Substitutions in a minibinder for a DUF2247 family protein

The target was a DUF2247 family protein from Cellvibrionales.

Target sequence: MSKSIDRVAFEYWAGVASKTDIESWAEGELRKDEPHPDACVMFNLSEDEARKQSLRLAEDICKFKPISEQGEKWAKELLKQFCEKLLHEEIAPYEFCRLVQLFDASFLGMRTLDDGSLEYPDWLGDLWNNCDWCDESWTCSNSPHLIEEARKVLRGET

Starting binder: MSKKEKKKVALNILRFAKTALEKQGDPEYARQMLLGYAILDARILGGYAEEIKEIAKLEPERMLEAVKELIEKVEKEN

This is the structural model for those sequences.
Amino acid sequence: MSKSIDRVAFEYWAGVASKTDIESWAEGELRKDEPHPDACVMFNLSEDEARKQSLRLAEDICKFKPISEQGEKWAKELLKQFCEKLLHEEIAPYEFCRLVQLFDASFLGMRTLDDGSLEYPDWLGDLWNNCDWCDESWTCSNSPHLIEEARKVLRGET
Amino acid sequence: MSKKEKKKVALNILRFAKTALEKQGDPEYARQMLLGYAILDARILGGYAEEIKEIAKLEPERMLEAVKELIEKVEKEN
């Protein structure tokens, strides 16, 4: 089964999709009784074009934007998957922290607290601090505070 | 895919190309629609793939005529 266009757009925005995802959506769309006509031209795109078209189609068809209540729900899910990958050393801290920084910048302050301060997305725990100054030299073995925080997030202890 | 599903996909593509030619006056968009199909797995569209690829090579006026003819042919198949 192919992913819905809003899920494809979210994953492209988060940097975890490829053009095969929009191609799979388009293939499934063409099987419908009333498909979207743009499905016919979603093949053979560059990655940049596939990302652009995925975001446009999701907004047009679903009124979906990644920075939204639904996007935040999917971001929580994706973060847990990335915590698993980090703990199993399937991704480097640098790749993990890129996602953390995206989510922090995107979802910080979606709501303002009663005292006028910005609501921090509590599901991120303290990852944004533990990702500070992360670069490509970080490894799981030299970043134990990041690993510890990722475990807390995965366990829901934030 | 079943024979019915392959027929449905082919008709959807052809009807969109017809609309692009007739109502939008956009033969390049129609050609892109037809040729986008050419990179689909042949299992999805079966024998329709070759006919659609040949149509995509035609001049715009001949392309519209051929698309209309193929739609009628496919609609009458069992």

Every structure and binding outcome here came from computation, not measurement.

The first step combined F16Q, Q32M, I39E and L40E, and predicted affinity fell. On binder helix 1, F16 had covered target P35, H36, P37 and C40; glutamine hydrogen-bonded to the H36 backbone but lost P35. On helix 2, M32 met target V41, E39 left target N44, and E40 traded target F43 for N44. Losing nonpolar surface may have hurt, and the starting design remained the running best.

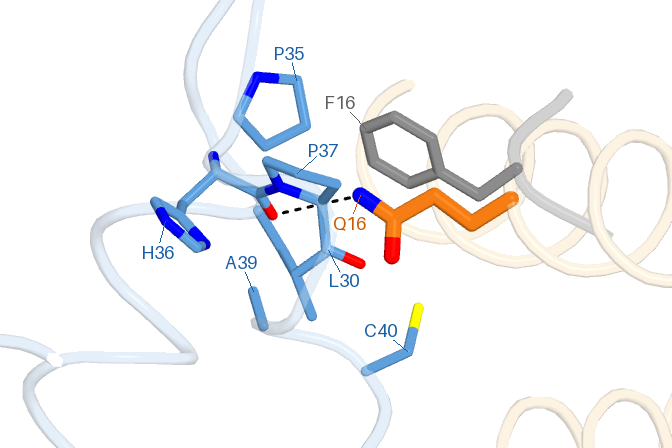
F16Q near target P35, H36, P37 and C40, with the old side chain gray, the new one orange and target residues blue. The close-ups each come from a single predicted structure, whose polar contacts are dashed; only those that persist from model to model count as bonds in the text.

The binder bearing A17T was predicted to outperform the running best, and replaced it. Neither side chain at this helix 1 position held a contact with the target. Binder K8 gained packing against target D33, and binder Q32 against target V41, so the effect may have been indirect.

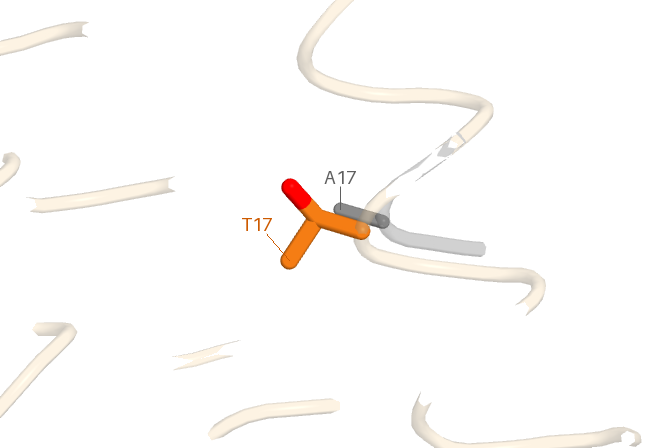
A17T, with no target residue close enough to draw.

With Y29A in place, modelled binding was far worse, and tyrosine stayed. From helix 2, it had hydrogen-bonded to target D38 and rested against V41, whereas alanine only grazed V41. The pairing of a hydroxyl for the carboxylate with a ring for the valine was probably what mattered.

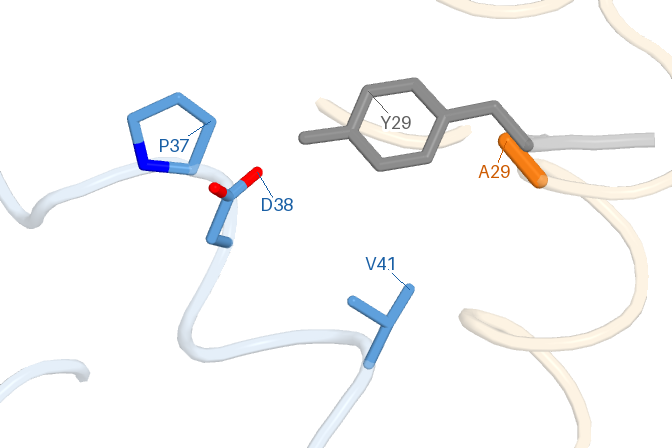
Y29A beside target P37, D38 and V41.

I read the next step, L40E alone, as a large loss for predicted binding, and it was dropped. Leucine had lain against target E27 and F43. Glutamate still reached F43 but put its negative charge near target E23, suggesting repulsion, and binder I39 lost target F43 and N44.

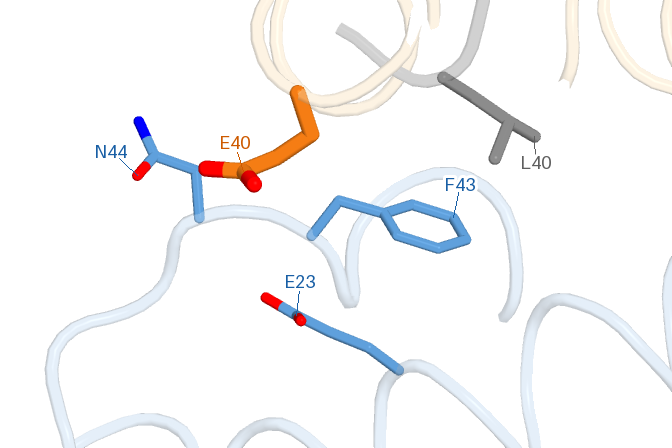
L40E near target E23, F43 and N44, with the old binder laid onto the new pose.

Given E5S and I44M, expected affinity stayed about the same, and neither was kept. Serine, like the glutamate before it, only brushed target R31, while methionine gave up isoleucine's contact with target E27. Both positions seemed peripheral.

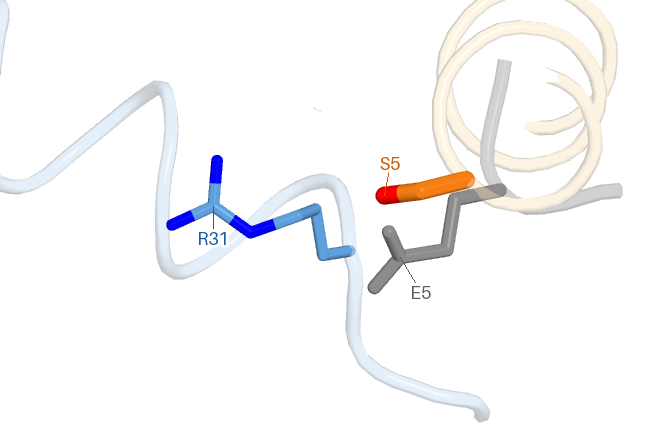
E5S near target R31.

The binder carrying I13Y, F16Y, G36K and R43L was predicted to fall far short of the running best and was discarded. I13 had touched target L30 and C40, F16 had covered the loop around target P35, G36 had skimmed target C40 and F43, and R43 had formed salt bridges with target E23 and E27. The variant could not be placed reliably on the target, so crowding by the larger side chains was only a guess.

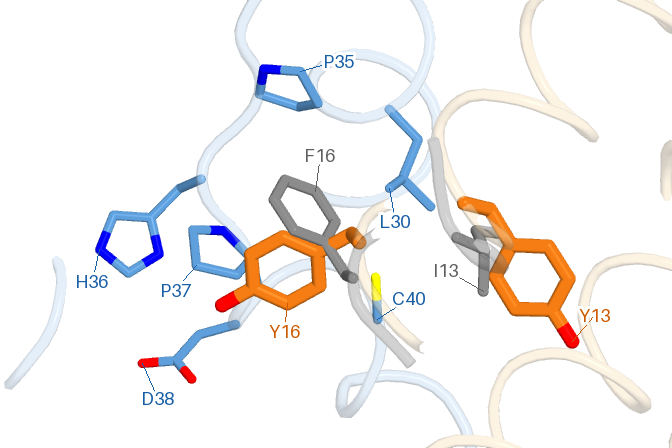
F16Y and I13Y near target L30, P35, P37 and C40, with the variant laid onto the earlier design's pose.

With R43T, the target was predicted to be engaged about as well as before, and the running best stood. Threonine lost the salt bridges to target E23 and E27 and made no replacement contact. Those charge pairs appeared dispensable, as they often are where water competes for them.

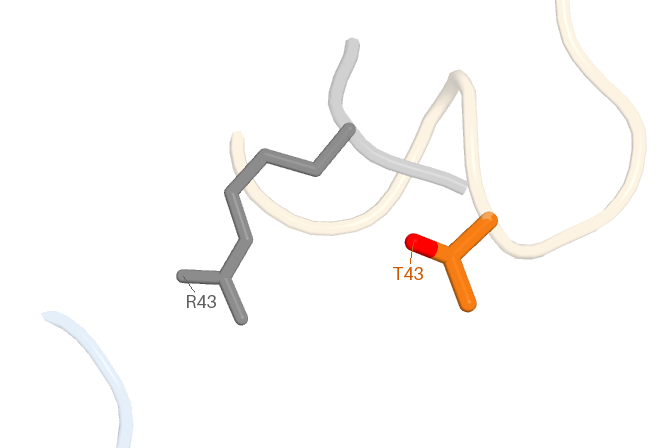
R43T, with the old binder laid onto the new pose and no target residue close enough to draw.

To my eye, F16G with Q32Y was a large predicted loss, and the pair was rejected. Glycine removed the ring that had covered target P35, H36, P37 and C40, while tyrosine added bulk where glutamine had met target V41. No trustworthy bound arrangement emerged. Glycine also tends to destabilize helices, but its role was not isolated.

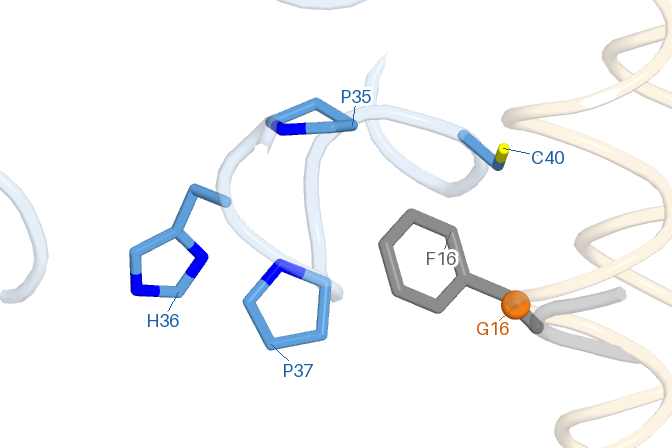
F16G beside target P35, H36, P37 and C40.

After L40R, computed affinity dropped sharply, and leucine was retained. Arginine formed salt bridges with target E23 and E27 and still touched F43, but binder I13, M33 and I39 lost target C40, P37 and F43, respectively. Since either charge had now fared badly here, the position seemed to need a nonpolar side chain despite its acidic neighbors.

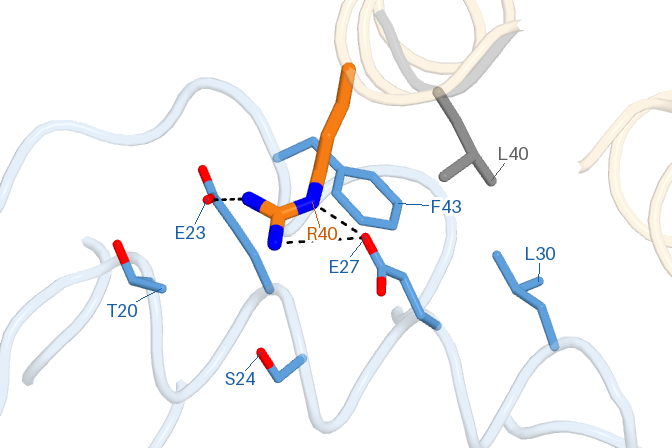
L40R among target E23, E27, L30 and F43.

The binder bearing V9A greatly underperformed the running best in the prediction and was set aside. Valine on helix 1 had touched target L30 and R31; alanine reached only L30. Binder K8 also lost its hydrogen bond to the target R31 backbone, suggesting that valine's bulk helped seat this end of the helix.

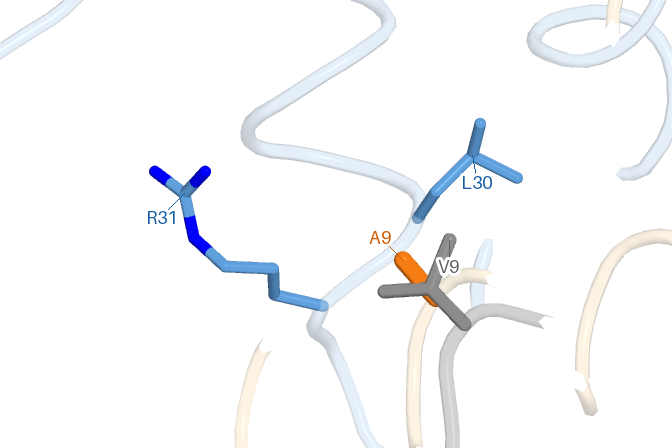
V9A beside target L30 and R31.

With M33I and K68E in place, modelled binding improved, and both entered the running best. Methionine had rested against target P37 and C40, whereas isoleucine only skimmed these and V41. Position 68, on helix 4, had no lasting target contact either way. Several contacts elsewhere disappeared, so the interface did not explain the gain.

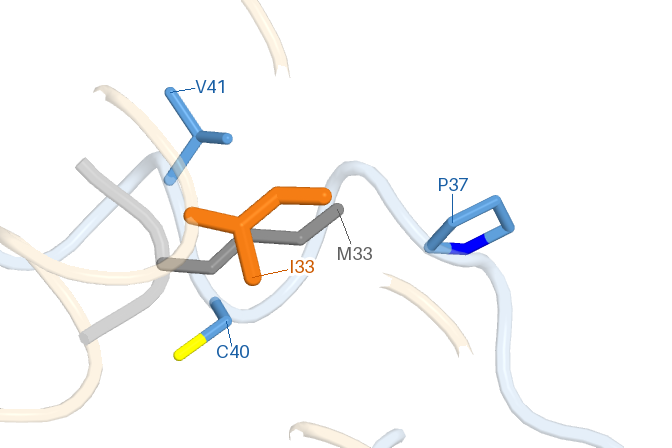
M33I near target P37, C40 and V41.

As I see it, F16L with M63L was a large setback for predicted binding, and the pair was not kept. Phenylalanine had been touching target P35 and P37; leucine touched P37 and C40 instead. Position 63, on helix 4, stayed off the interface, but binder Q32 lost target V41 and binder L35 lost target N44. Either substitution could have been responsible.

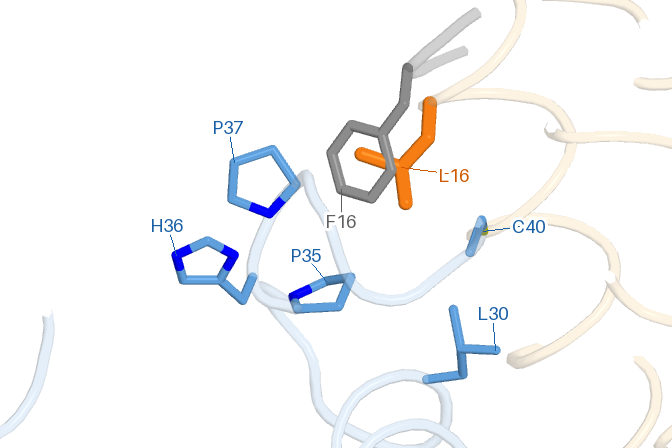
F16L near target P35, P37 and C40.

When F16L came with Q32E, Y37G and K57S, predicted affinity rose, and all four were carried forward. This time leucine preserved the contacts with target P35 and P37. E32 loosened the contact with target V41, G37 only grazed target C40 as tyrosine had, and S57 on helix 3 made no contact. Binder N12 regained a hydrogen bond to the target L30 backbone. Leucine could evidently be accommodated at 16, though no single substitution could take the credit.

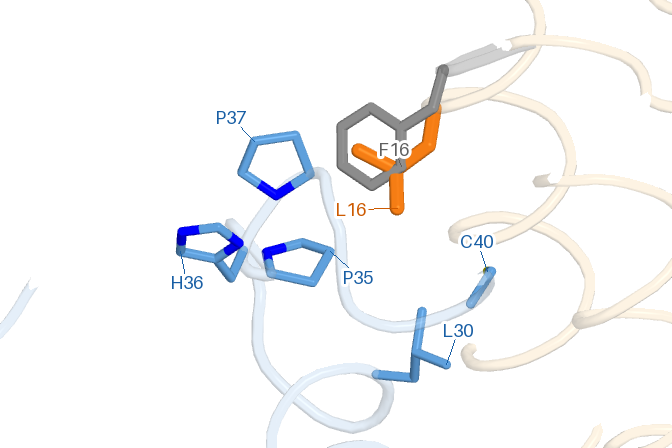
F16L beside target P35, H36 and P37.

The binder carrying L16F and L40M was predicted to do far worse than the running best and was dropped. Phenylalanine added target H36 to P35 and P37, and methionine matched leucine's contacts with target E27, L30 and F43. Binder Y29 lost a hydrogen bond to the target P37 backbone, but the contacts otherwise gave little reason for so large a decline.

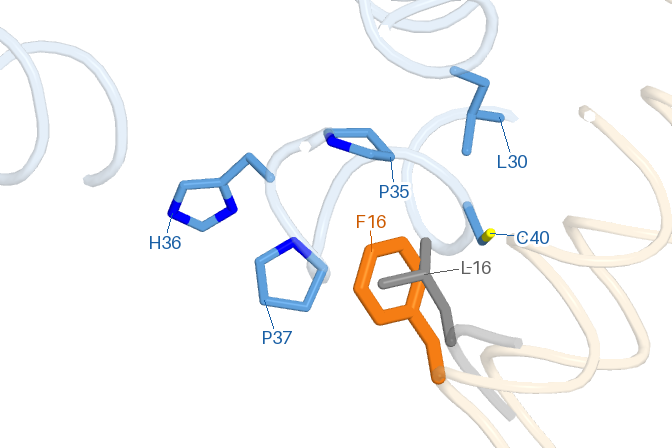
L16F beside target P35, H36 and P37.

With A10V and L70A, expected binding was about level with the running best, which stayed unchanged. Neither position, on helices 1 and 4, contacted the target consistently before or after, which fit the neutral result.

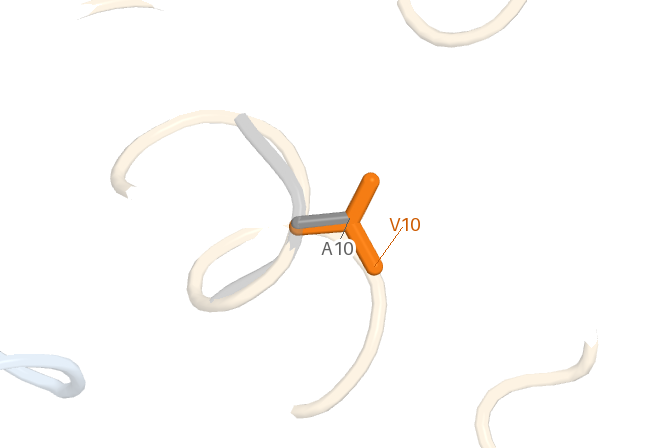
A10V, with no target residue close enough to draw.

I took I13F with I33Y as a large predicted loss, and both isoleucines stayed. Each aromatic ring kept the contact with target C40, and Y33 added target V41 and a hydrogen bond to the P37 backbone. However, binder Y29 lost its own bond to that backbone, and binder L40 lost target L30. Together, the rings may have crowded the area around target C40.

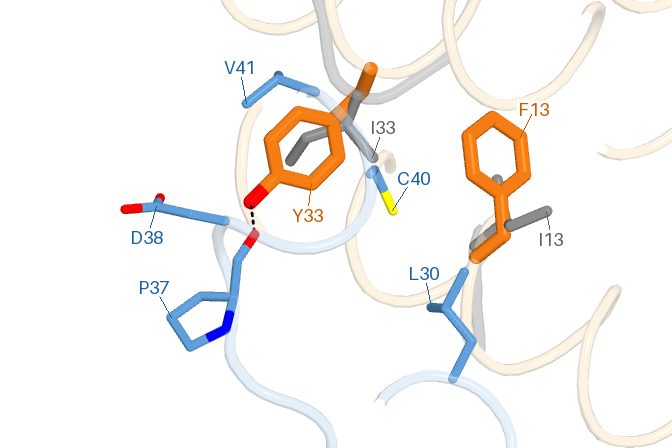
I33Y and I13F near target L30, P37, C40 and V41.

In the case of T19E, computed affinity hardly moved, and it was not adopted. Neither side chain at this helix 1 position engaged the target. Binder Y29 exchanged its bond to the target P37 backbone for contact with V41, suggesting that this bond was not essential.

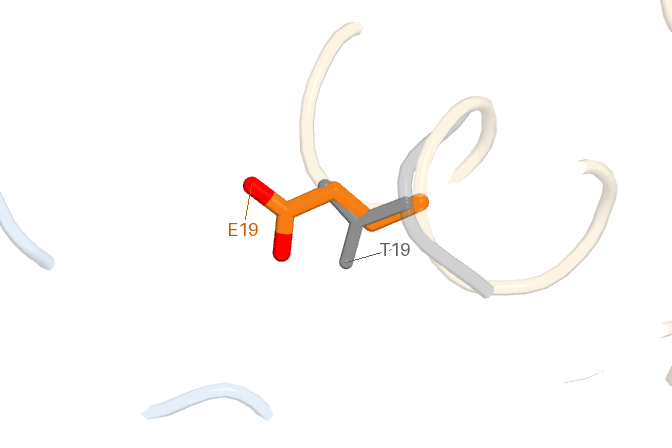
T19E, with no target residue close enough to draw.

The binder bearing L16N and G37Q was predicted to trail the running best badly and was rejected. Asparagine touched target L30, P37 and C40 but left P35, while glutamine hydrogen-bonded to the C40 backbone. Binder M1 and K8 lost their packing against target R31. A polar amide may have suited the prolines poorly, although the added bulk at 37 could also have shifted the binder.

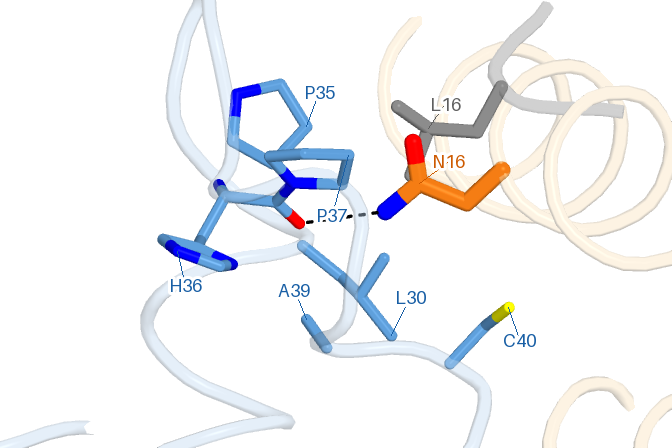
L16N near target L30, P35, P37 and C40.

The best design overall came from the thirteenth step and carried F16L, A17T, Q32E, M33I, Y37G, K57S and K68E. It was predicted to bind far better than the starting design, with a confidently modelled interface.

Final binder: MSKKEKKKVALNILRLTKTALEKQGDPEYAREILLGGAILDARILGGYAEEIKEIASLEPERMLEAVEELIEKVEKEN

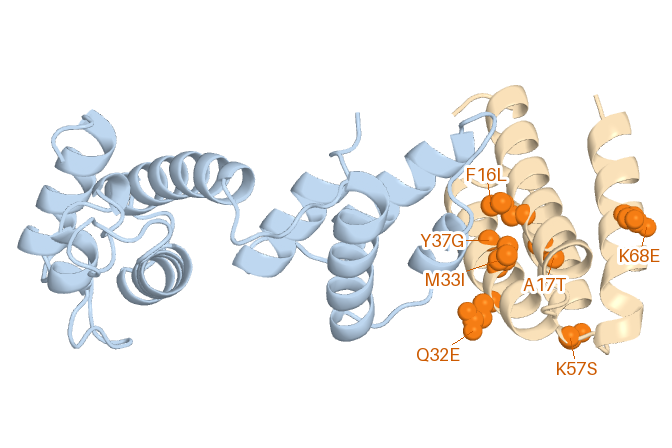
The final complex, with the target pale blue, the binder pale orange and side chains that differ from the start as orange spheres.

For this target, the predictions favored moderately sized nonpolar side chains backed by well-placed polar groups. Single substitutions gave the clearest support for binder V9 against target L30, binder Y29 hydrogen-bonding to target D38, and binder L40 against target E27, L30 and F43. The favored design also set L16 on target P35 and P37, I13 and I33 on target C40, and I39 on target F43 and N44. Binder K8 and N12 hydrogen-bonded to the target backbone from L30 to K32, and K8 paired with target D33, though neither was varied. The salt bridges from binder R43 seemed optional.

The predictions argued against alanine at binder positions 9 or 29 and either charge at 40. Less certainly, since these came only in combinations, they disfavored glycine or polar side chains at 16 and aromatic rings at 13 and 33.